Mutating a nanobody against a PAS domain-containing protein

The starting design was a 119-residue nanobody that sat against a PAS domain-containing protein from Candidatus Edwardsbacteria, mainly through its CDR2 and CDR3 loops. All structures and binding changes described here came from computation, and none was observed in an experiment.

Target sequence: MDDNKVKELLGELEASLVNSPHLAVMILDKDMQIVWHNKRFGDEFGESGEVVGKRCFDITAAGKPHAGCPLKVSQKEGRNTKGYFDMGDKLFFFLTIPLKDGYAAKVHTYLPKDGQGKIEEI

Starting nanobody: EVQLVESGGGVVQPGGSLRLSCAASGSSISKFIAAWYRQAPGKQRELVALILRTDNSFSADSVKGRFTISRVNAKDTVYLQMNSLRPEDTALYYCYMYRFIRSGRLDYWGQGTLVTVSS

Backbone model:
Amino acid sequence: MDDNKVKELLGELEASLVNSPHLAVMILDKDMQIVWHNKRFGDEFGESGEVVGKRCFDITAAGKPHAGCPLKVSQKEGRNTKGYFDMGDKLFFFLTIPLKDGYAAKVHTYLPKDGQGKIEEI
Amino acid sequence: EVQLVESGGGVVQPGGSLRLSCAASGSSISKFIAAWYRQAPGKQRELVALILRTDNSFSADSVKGRFTISRVNAKDTVYLQMNSLRPEDTALYYCYMYRFIRSGRLDYWGQGTLVTVSS
């Protein structure tokens, strides 16, 4: 098999995942500050000029702590490799991926609660 | 300046339904995260439901399955559909909206609308 073909396909896959309309992706530094995010994250929380440089849990824990904000659970679990919490009509799933030099990626999406897998068209 | 005005509160019997509305003026709500909070007499204000700039939303455990937050950006309005109401849902309900800005965040509160659930 042509190794150059595999590298080309991996590049396309990487771009597709990063630009996914379903996955919110961010890169965090060692102090959990957002240094970059994809479009999906920005659509949900705010533009780069508004959110880059802020700590992930200050953005994703959208309410104040007394508010019982669903993002308080996400803040607590952002230090794990994966986690879930119940948003009412769906589950918030997140995955934390260690990167070099103390950086990490965080990926999150929403999963249905009905217990059945479905293929949904966009 | 953004102003938030709630409506739709009232008196309802247990098991009934109400729909609260929060109308915003002074800016489009499309860039805001929105929420409903409530405060019962003698208690601290608590988050009831929150909706991101998209239609992804959260409801507090005490109201899951019964309350649904939604938004219609074209009307600059956020809603709270409240079903299967219980006496413990009696509270003053507040609309809250915020967005992040470079220097911090910009947030706004409504004045509140009273919901009373009693027989």

Residues are numbered sequentially along each chain, not by an antibody scheme. The binder's CDR2 lay across the target's helical D43, E44 and F45 and reached its M87 loop, where binder S59 made a backbone-to-backbone hydrogen bond. In CDR3, R99 formed a salt bridge with target E50, and F100 rested on target E50, V51, K54 and I59. Each mutant was built on the best design so far, called the template, and compared with it.

The first mutation was T to S at position 54, in CDR2, where threonine lay against target D43 and E44 and hydrogen-bonded to E44. By the model's reckoning, this mutant bound about as well as the template, which stayed unchanged. Serine kept the hydrogen bond but lost the D43 contact, and binder K64 slipped off target M87 and G88. The threonine methyl apparently added little.

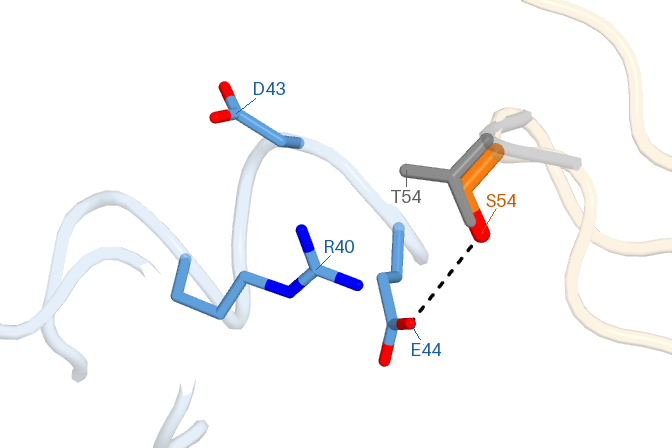
T to S at position 54 beside target R40, D43 and E44, with the old side chain gray, the new one orange and target residues blue. Throughout, dashed lines are the polar contacts of just the one model drawn; the description keeps to bonds found in a majority of the models.

Next came N to E at position 56, also in CDR2. Asparagine had hydrogen-bonded to target E44 and K90 and leaned on Y110. Placed in the template, the mutation shifted predicted binding favorably, and it was carried forward. Glutamate gave up the E44 bond, kept Y110 and formed salt bridges with target R40 and K90. A longer, negatively charged side chain probably suited the space between these basic residues.

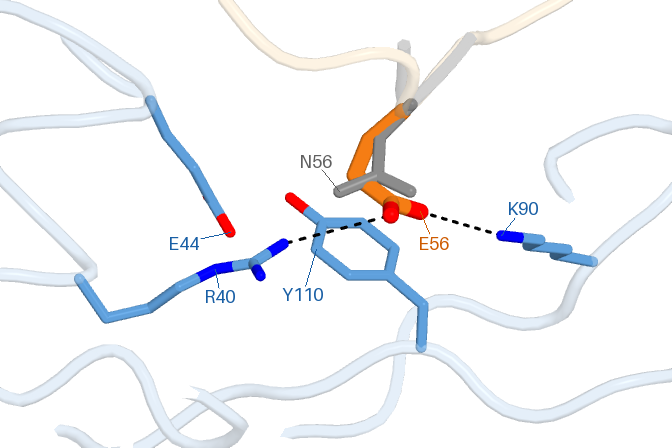
N to E at position 56, with target R40, E44, K90 and Y110.

The third mutant combined I to R at position 33, R to E at 53, S to M at 57 and F to Y at 58. I33, in CDR1, now only grazed target E44 and F45, and S57 grazed M87 and D89. R53 lay on target E44 and F45 and paired with E50, while F58 rested on target K64 and M87. The outcome was a large predicted loss of binding, and the mutant could not be placed reliably on the target. Reversing the charge at 53 beside an acidic patch was a plausible cause, though it was not tested alone.

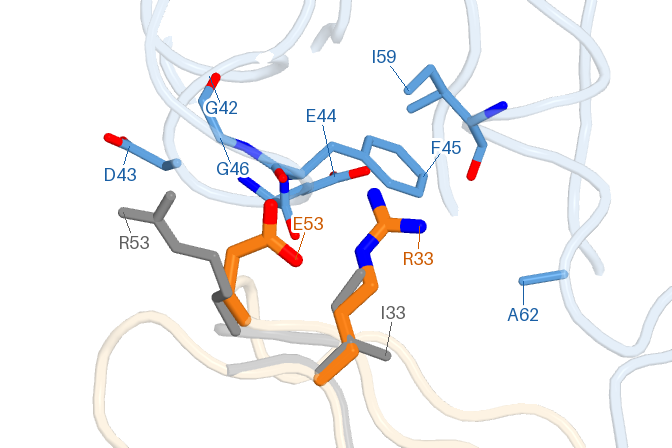
R to E at position 53 and I to R at 33, laid onto the template's pose near target E44, F45 and I59.

The fourth carried I to V at position 33, S to R at 57, I to L at 101 and R to T at 102. The first two sites touched the target lightly, and I101 and R102 in CDR3 made backbone hydrogen bonds to target K54. The model rated this mutant a far weaker binder than the template, with no dependable placement. The old contacts did not explain so large a loss.

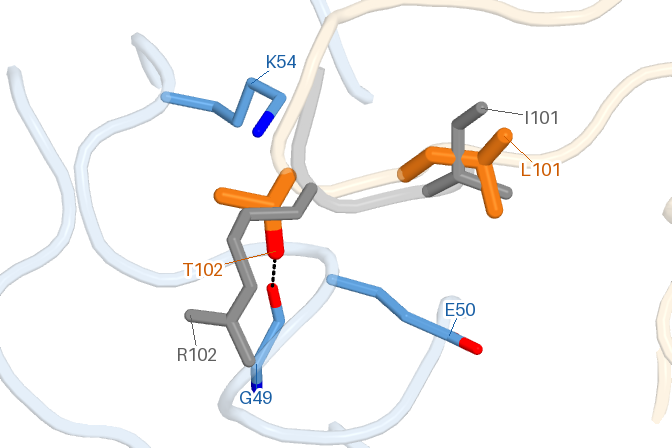
R to T at position 102 and I to L at 101, with target G49, E50 and K54.

I to Y at position 101 was then tried alone, at a residue whose contact was that backbone bond to target K54. It shifted computed binding sharply for the worse and left the docking uncertain. Tyrosine has the same backbone atoms, so the side chain presumably mattered indirectly. A bulky ring in place of a compact, beta-branched residue may have disturbed the shape of CDR3.

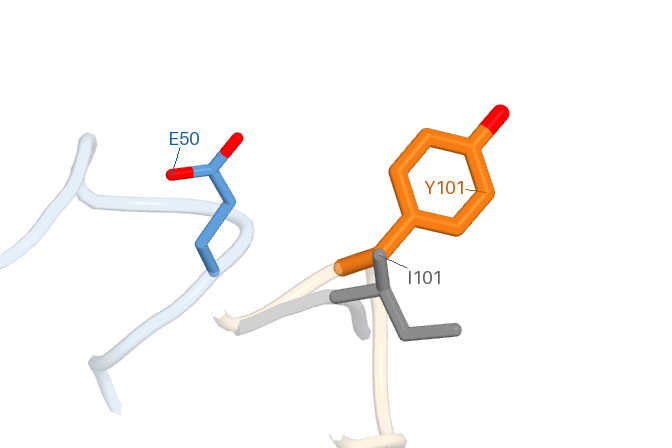
I to Y at position 101, near target E50.

The sixth mutant had L to F at position 52, T to S at 54, E to N at 56 and I to R at 101. L52 had rested on target E44 and F45, T54 on D43 and E44, while E56 bridged R40 and K90 and I101 bonded to K54. The result was a steep fall in predicted binding, with no trustworthy complex. Undoing the glutamate at 56 probably cost something, but the separate effects could not be told apart.

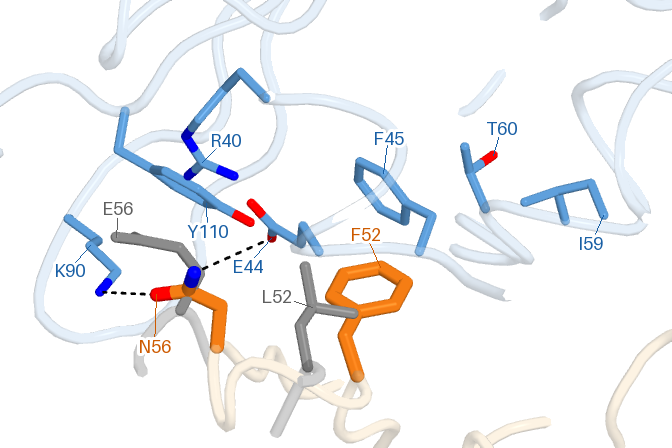
E to N at position 56 and L to F at 52, with target R40, F45, T60 and K90.

The seventh paired F to L at position 58 with G to A at 104. F58 had lain against target K64 and M87, and G104 in CDR3 just brushed target K54. As modelled, the mutant bound much more weakly than the template and had no clear position. Leucine may have covered M87 less well than a flat ring, or the loop may have needed glycine's flexibility.

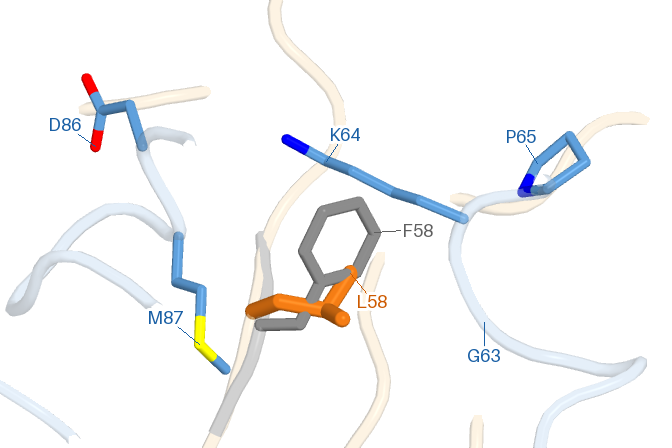
F to L at position 58, with target K64, P65, D86 and M87.

The eighth joined E to G at position 56 with F to Y at 100, changing both the partner of target R40 and K90 and the ring on target E50, V51, K54 and I59. In the template, these mutations moved predicted binding strongly in the unfavorable direction, and the model could not settle on a complex. Glycine cannot form the salt bridges, and tyrosine brings a hydroxyl to a partly nonpolar site. Either could have contributed.

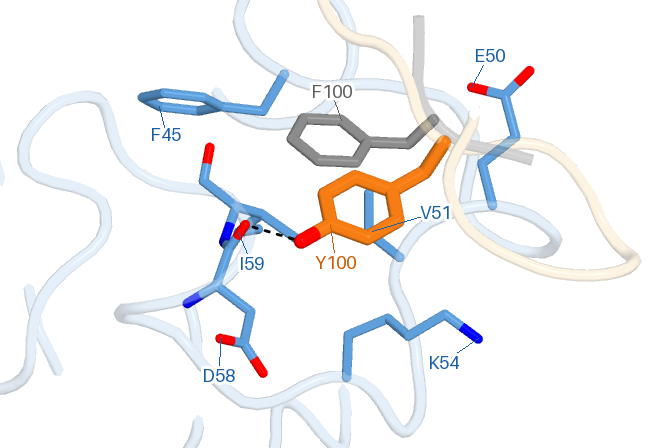
F to Y at position 100, with target F45, E50, V51, K54 and I59.

The ninth made R to Q at position 53, F to D at 58, F to N at 100 and G to W at 104. These residues had contacted, respectively, the target's patch around E44, its K64 and M87, its surface around V51 and, faintly, its K54. The computed outcome was a large loss of binding, without a credible arrangement. Removing a positive charge and both rings while adding bulk at a glycine offered several possible causes.

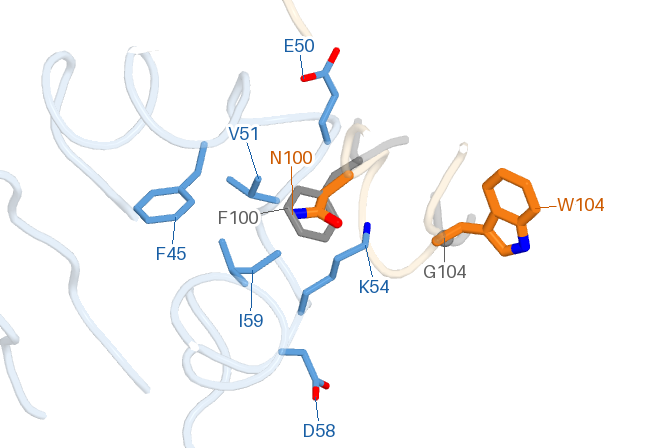
F to N at position 100 and G to W at 104, laid onto the template's pose beside target E50, V51, K54 and I59.

The tenth was I to Y at position 33 alone, where isoleucine made only glancing contact with target E44 and F45. The model judged it a far weaker binder than the template and could not dock it with confidence. Tyrosine may have been too large for the space, crowding the target or the binder's own loops. A light contact did not mean that a position was free to vary.

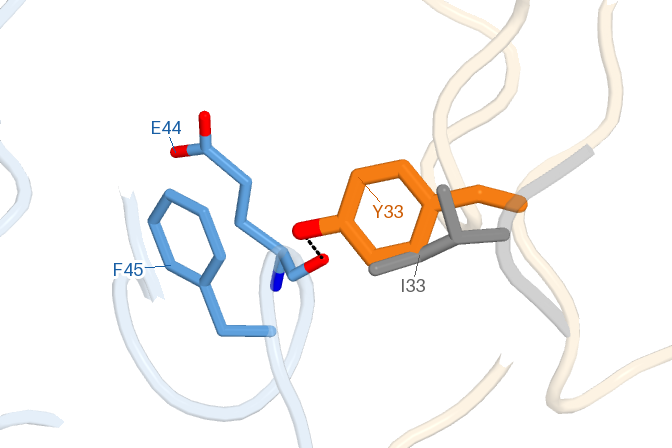
I to Y at position 33, beside target E44 and F45.

The eleventh combined S to T at position 57, R to N at 99, F to Y at 100 and R to I at 102. S57 had skimmed target M87 and D89, R99 had paired with target E50, F100 had covered the V51 patch, and R102 had bonded to K54. Together the mutations shifted predicted binding very unfavorably, leaving the placement unresolved. Losing two arginines near an acidic surface was one possible reason, and the tyrosine at 100 another.

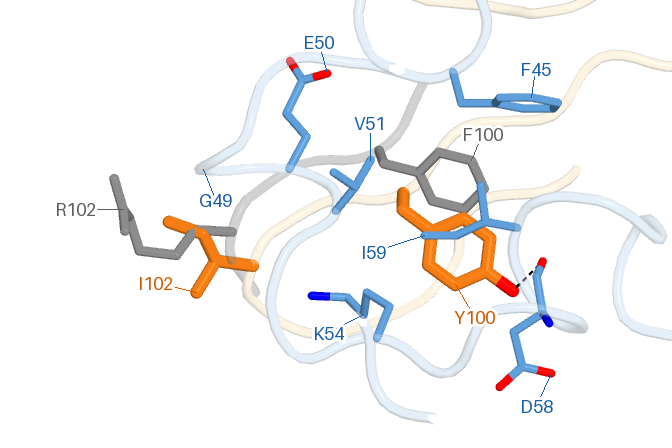
F to Y at position 100 and R to I at 102, with target E50, V51, K54 and I59.

The twelfth had T to S at position 54, E to N at 56, F to M at 58 and I to R at 101. The old residues had touched, in order, target D43 and E44; R40, K90 and Y110; K64 and M87; and K54. The outcome was a heavy loss of modelled binding, with no reliable structure for the complex. It shared three mutations with the sixth mutant, which cast suspicion on N56 and R101, since S54 alone had been neutral.

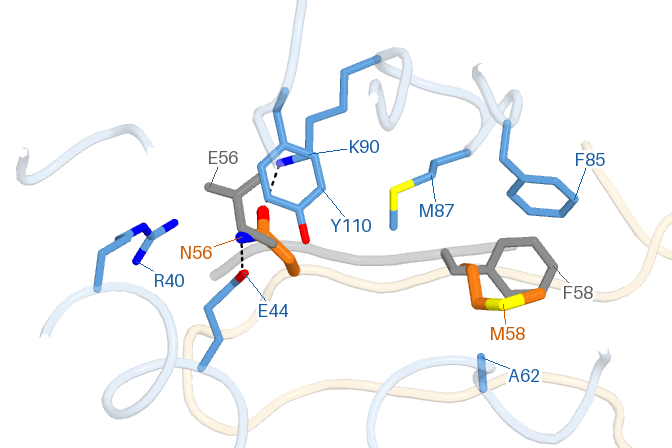
E to N at position 56 and F to M at 58, with target R40, M87, K90 and Y110.

The thirteenth carried I to L at position 33, L to E at 50, S to A at 57 and I to V at 101. L50, in CDR2, had rested on target A62, I33 and S57 had only grazed the target, and I101 had bonded to K54. By the model's reckoning this was a stronger binder, and it became the template.

Binder E50 now lay on target T60 and A61 and hydrogen-bonded to the A61 backbone. L33 settled on target F45, A57 brushed M87, and V101 kept the K54 bond. Elsewhere, binder R53, F58 and Y98 gained contact with target G46, F92 and T60, respectively, while R53 lost its salt bridge and R102 its backbone bond. Glutamate plausibly helped by satisfying an exposed backbone group, which leucine's side chain cannot do, but no mutation was isolated.

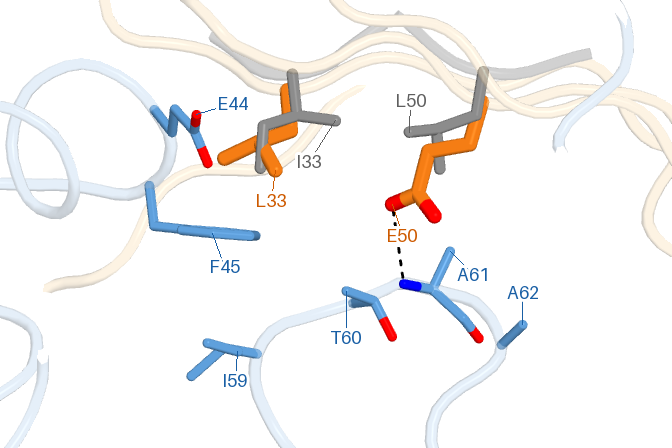
L to E at position 50 and I to L at 33, with target F45, T60, A61 and A62.

The fourteenth made L to G at position 33, F to L at 58, Y to T at 96 and G to M at 104. L33 had rested on target F45 and F58 on M87 and F92, while Y96 and G104 had lightly touched A61 and K54. Placed in the new template, the set lowered predicted binding greatly and gave no convincing fit. Shrinking three large side chains may have hollowed out the binding face, though the change at 104 could also have mattered.

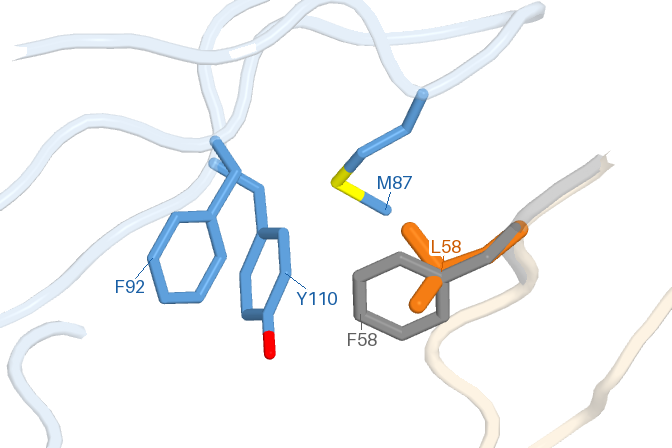
F to L at position 58, laid onto the template's pose with target M87, F92 and Y110.

The fifteenth paired L to F at position 52 with T to S at 54. Leucine had lain on target E44 and F45, and threonine on D43 and E44. The outcome was a predicted gain in binding, and both mutations were kept. F52 spanned target F45, T60 and M87, and S54 still touched E44. Binder F58 traded target F92 for A62, and Y98 came off T60.

The larger ring probably filled the space between the target's helix and loops, and the earlier neutral result for S54 pointed to F52 as the source of the gain, though in a different template. Both mutations had also been in the sixth mutant, whose loss therefore more likely came from its other changes or its different background.

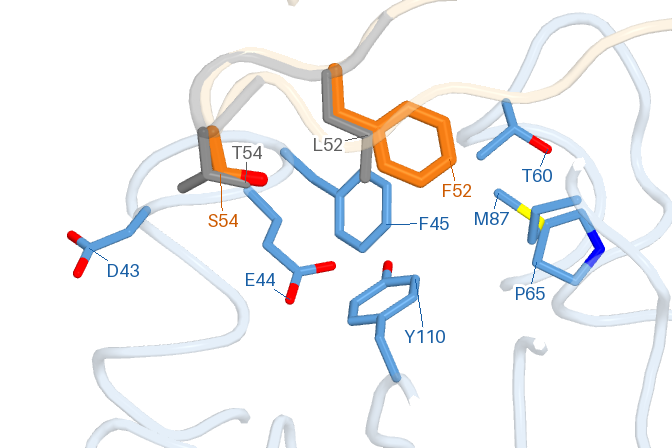
L to F at position 52 and T to S at 54, with target E44, F45, T60 and M87.

This mutant was the best design overall, carrying L33, E50, F52, S54, E56, A57 and V101. It was predicted to bind far better than the start, although the model was only moderately confident of its interface.

Final nanobody: EVQLVESGGGVVQPGGSLRLSCAASGSSISKFLAAWYRQAPGKQRELVAEIFRSDEAFSADSVKGRFTISRVNAKDTVYLQMNSLRPEDTALYYCYMYRFVRSGRLDYWGQGTLVTVSS

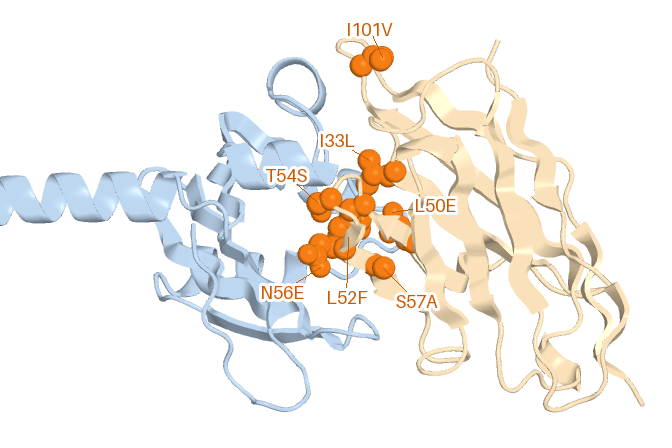
The whole final complex, with the target pale blue, the binder pale orange and side chains that differ from the start as orange spheres.

For this target, the predictions favored a nonpolar center with matched charges around it. In the binder, that meant leucine at 33 and phenylalanine at 52 and 58 to cover target F45, T60, A62 and M87, with F100 on the V51 and I59 patch. Glutamate at 56, facing target R40 and K90, was the one gain shown in isolation. Glutamate at 50 met the backbone of target A61 and A62, and R53 and R99 both paired with target E50 in the final model. Serine sufficed at 54, and backbone bonds from binder positions 59 and 101 held target M87 and K54.

The predictions most clearly disfavored tyrosine at 33 and 101, where smaller aliphatic residues fared better. Every mutant that replaced R53, E56, F58, R99, F100 or G104 was also predicted to bind far worse, but those changes always came in groups, so the case for keeping each one was less certain.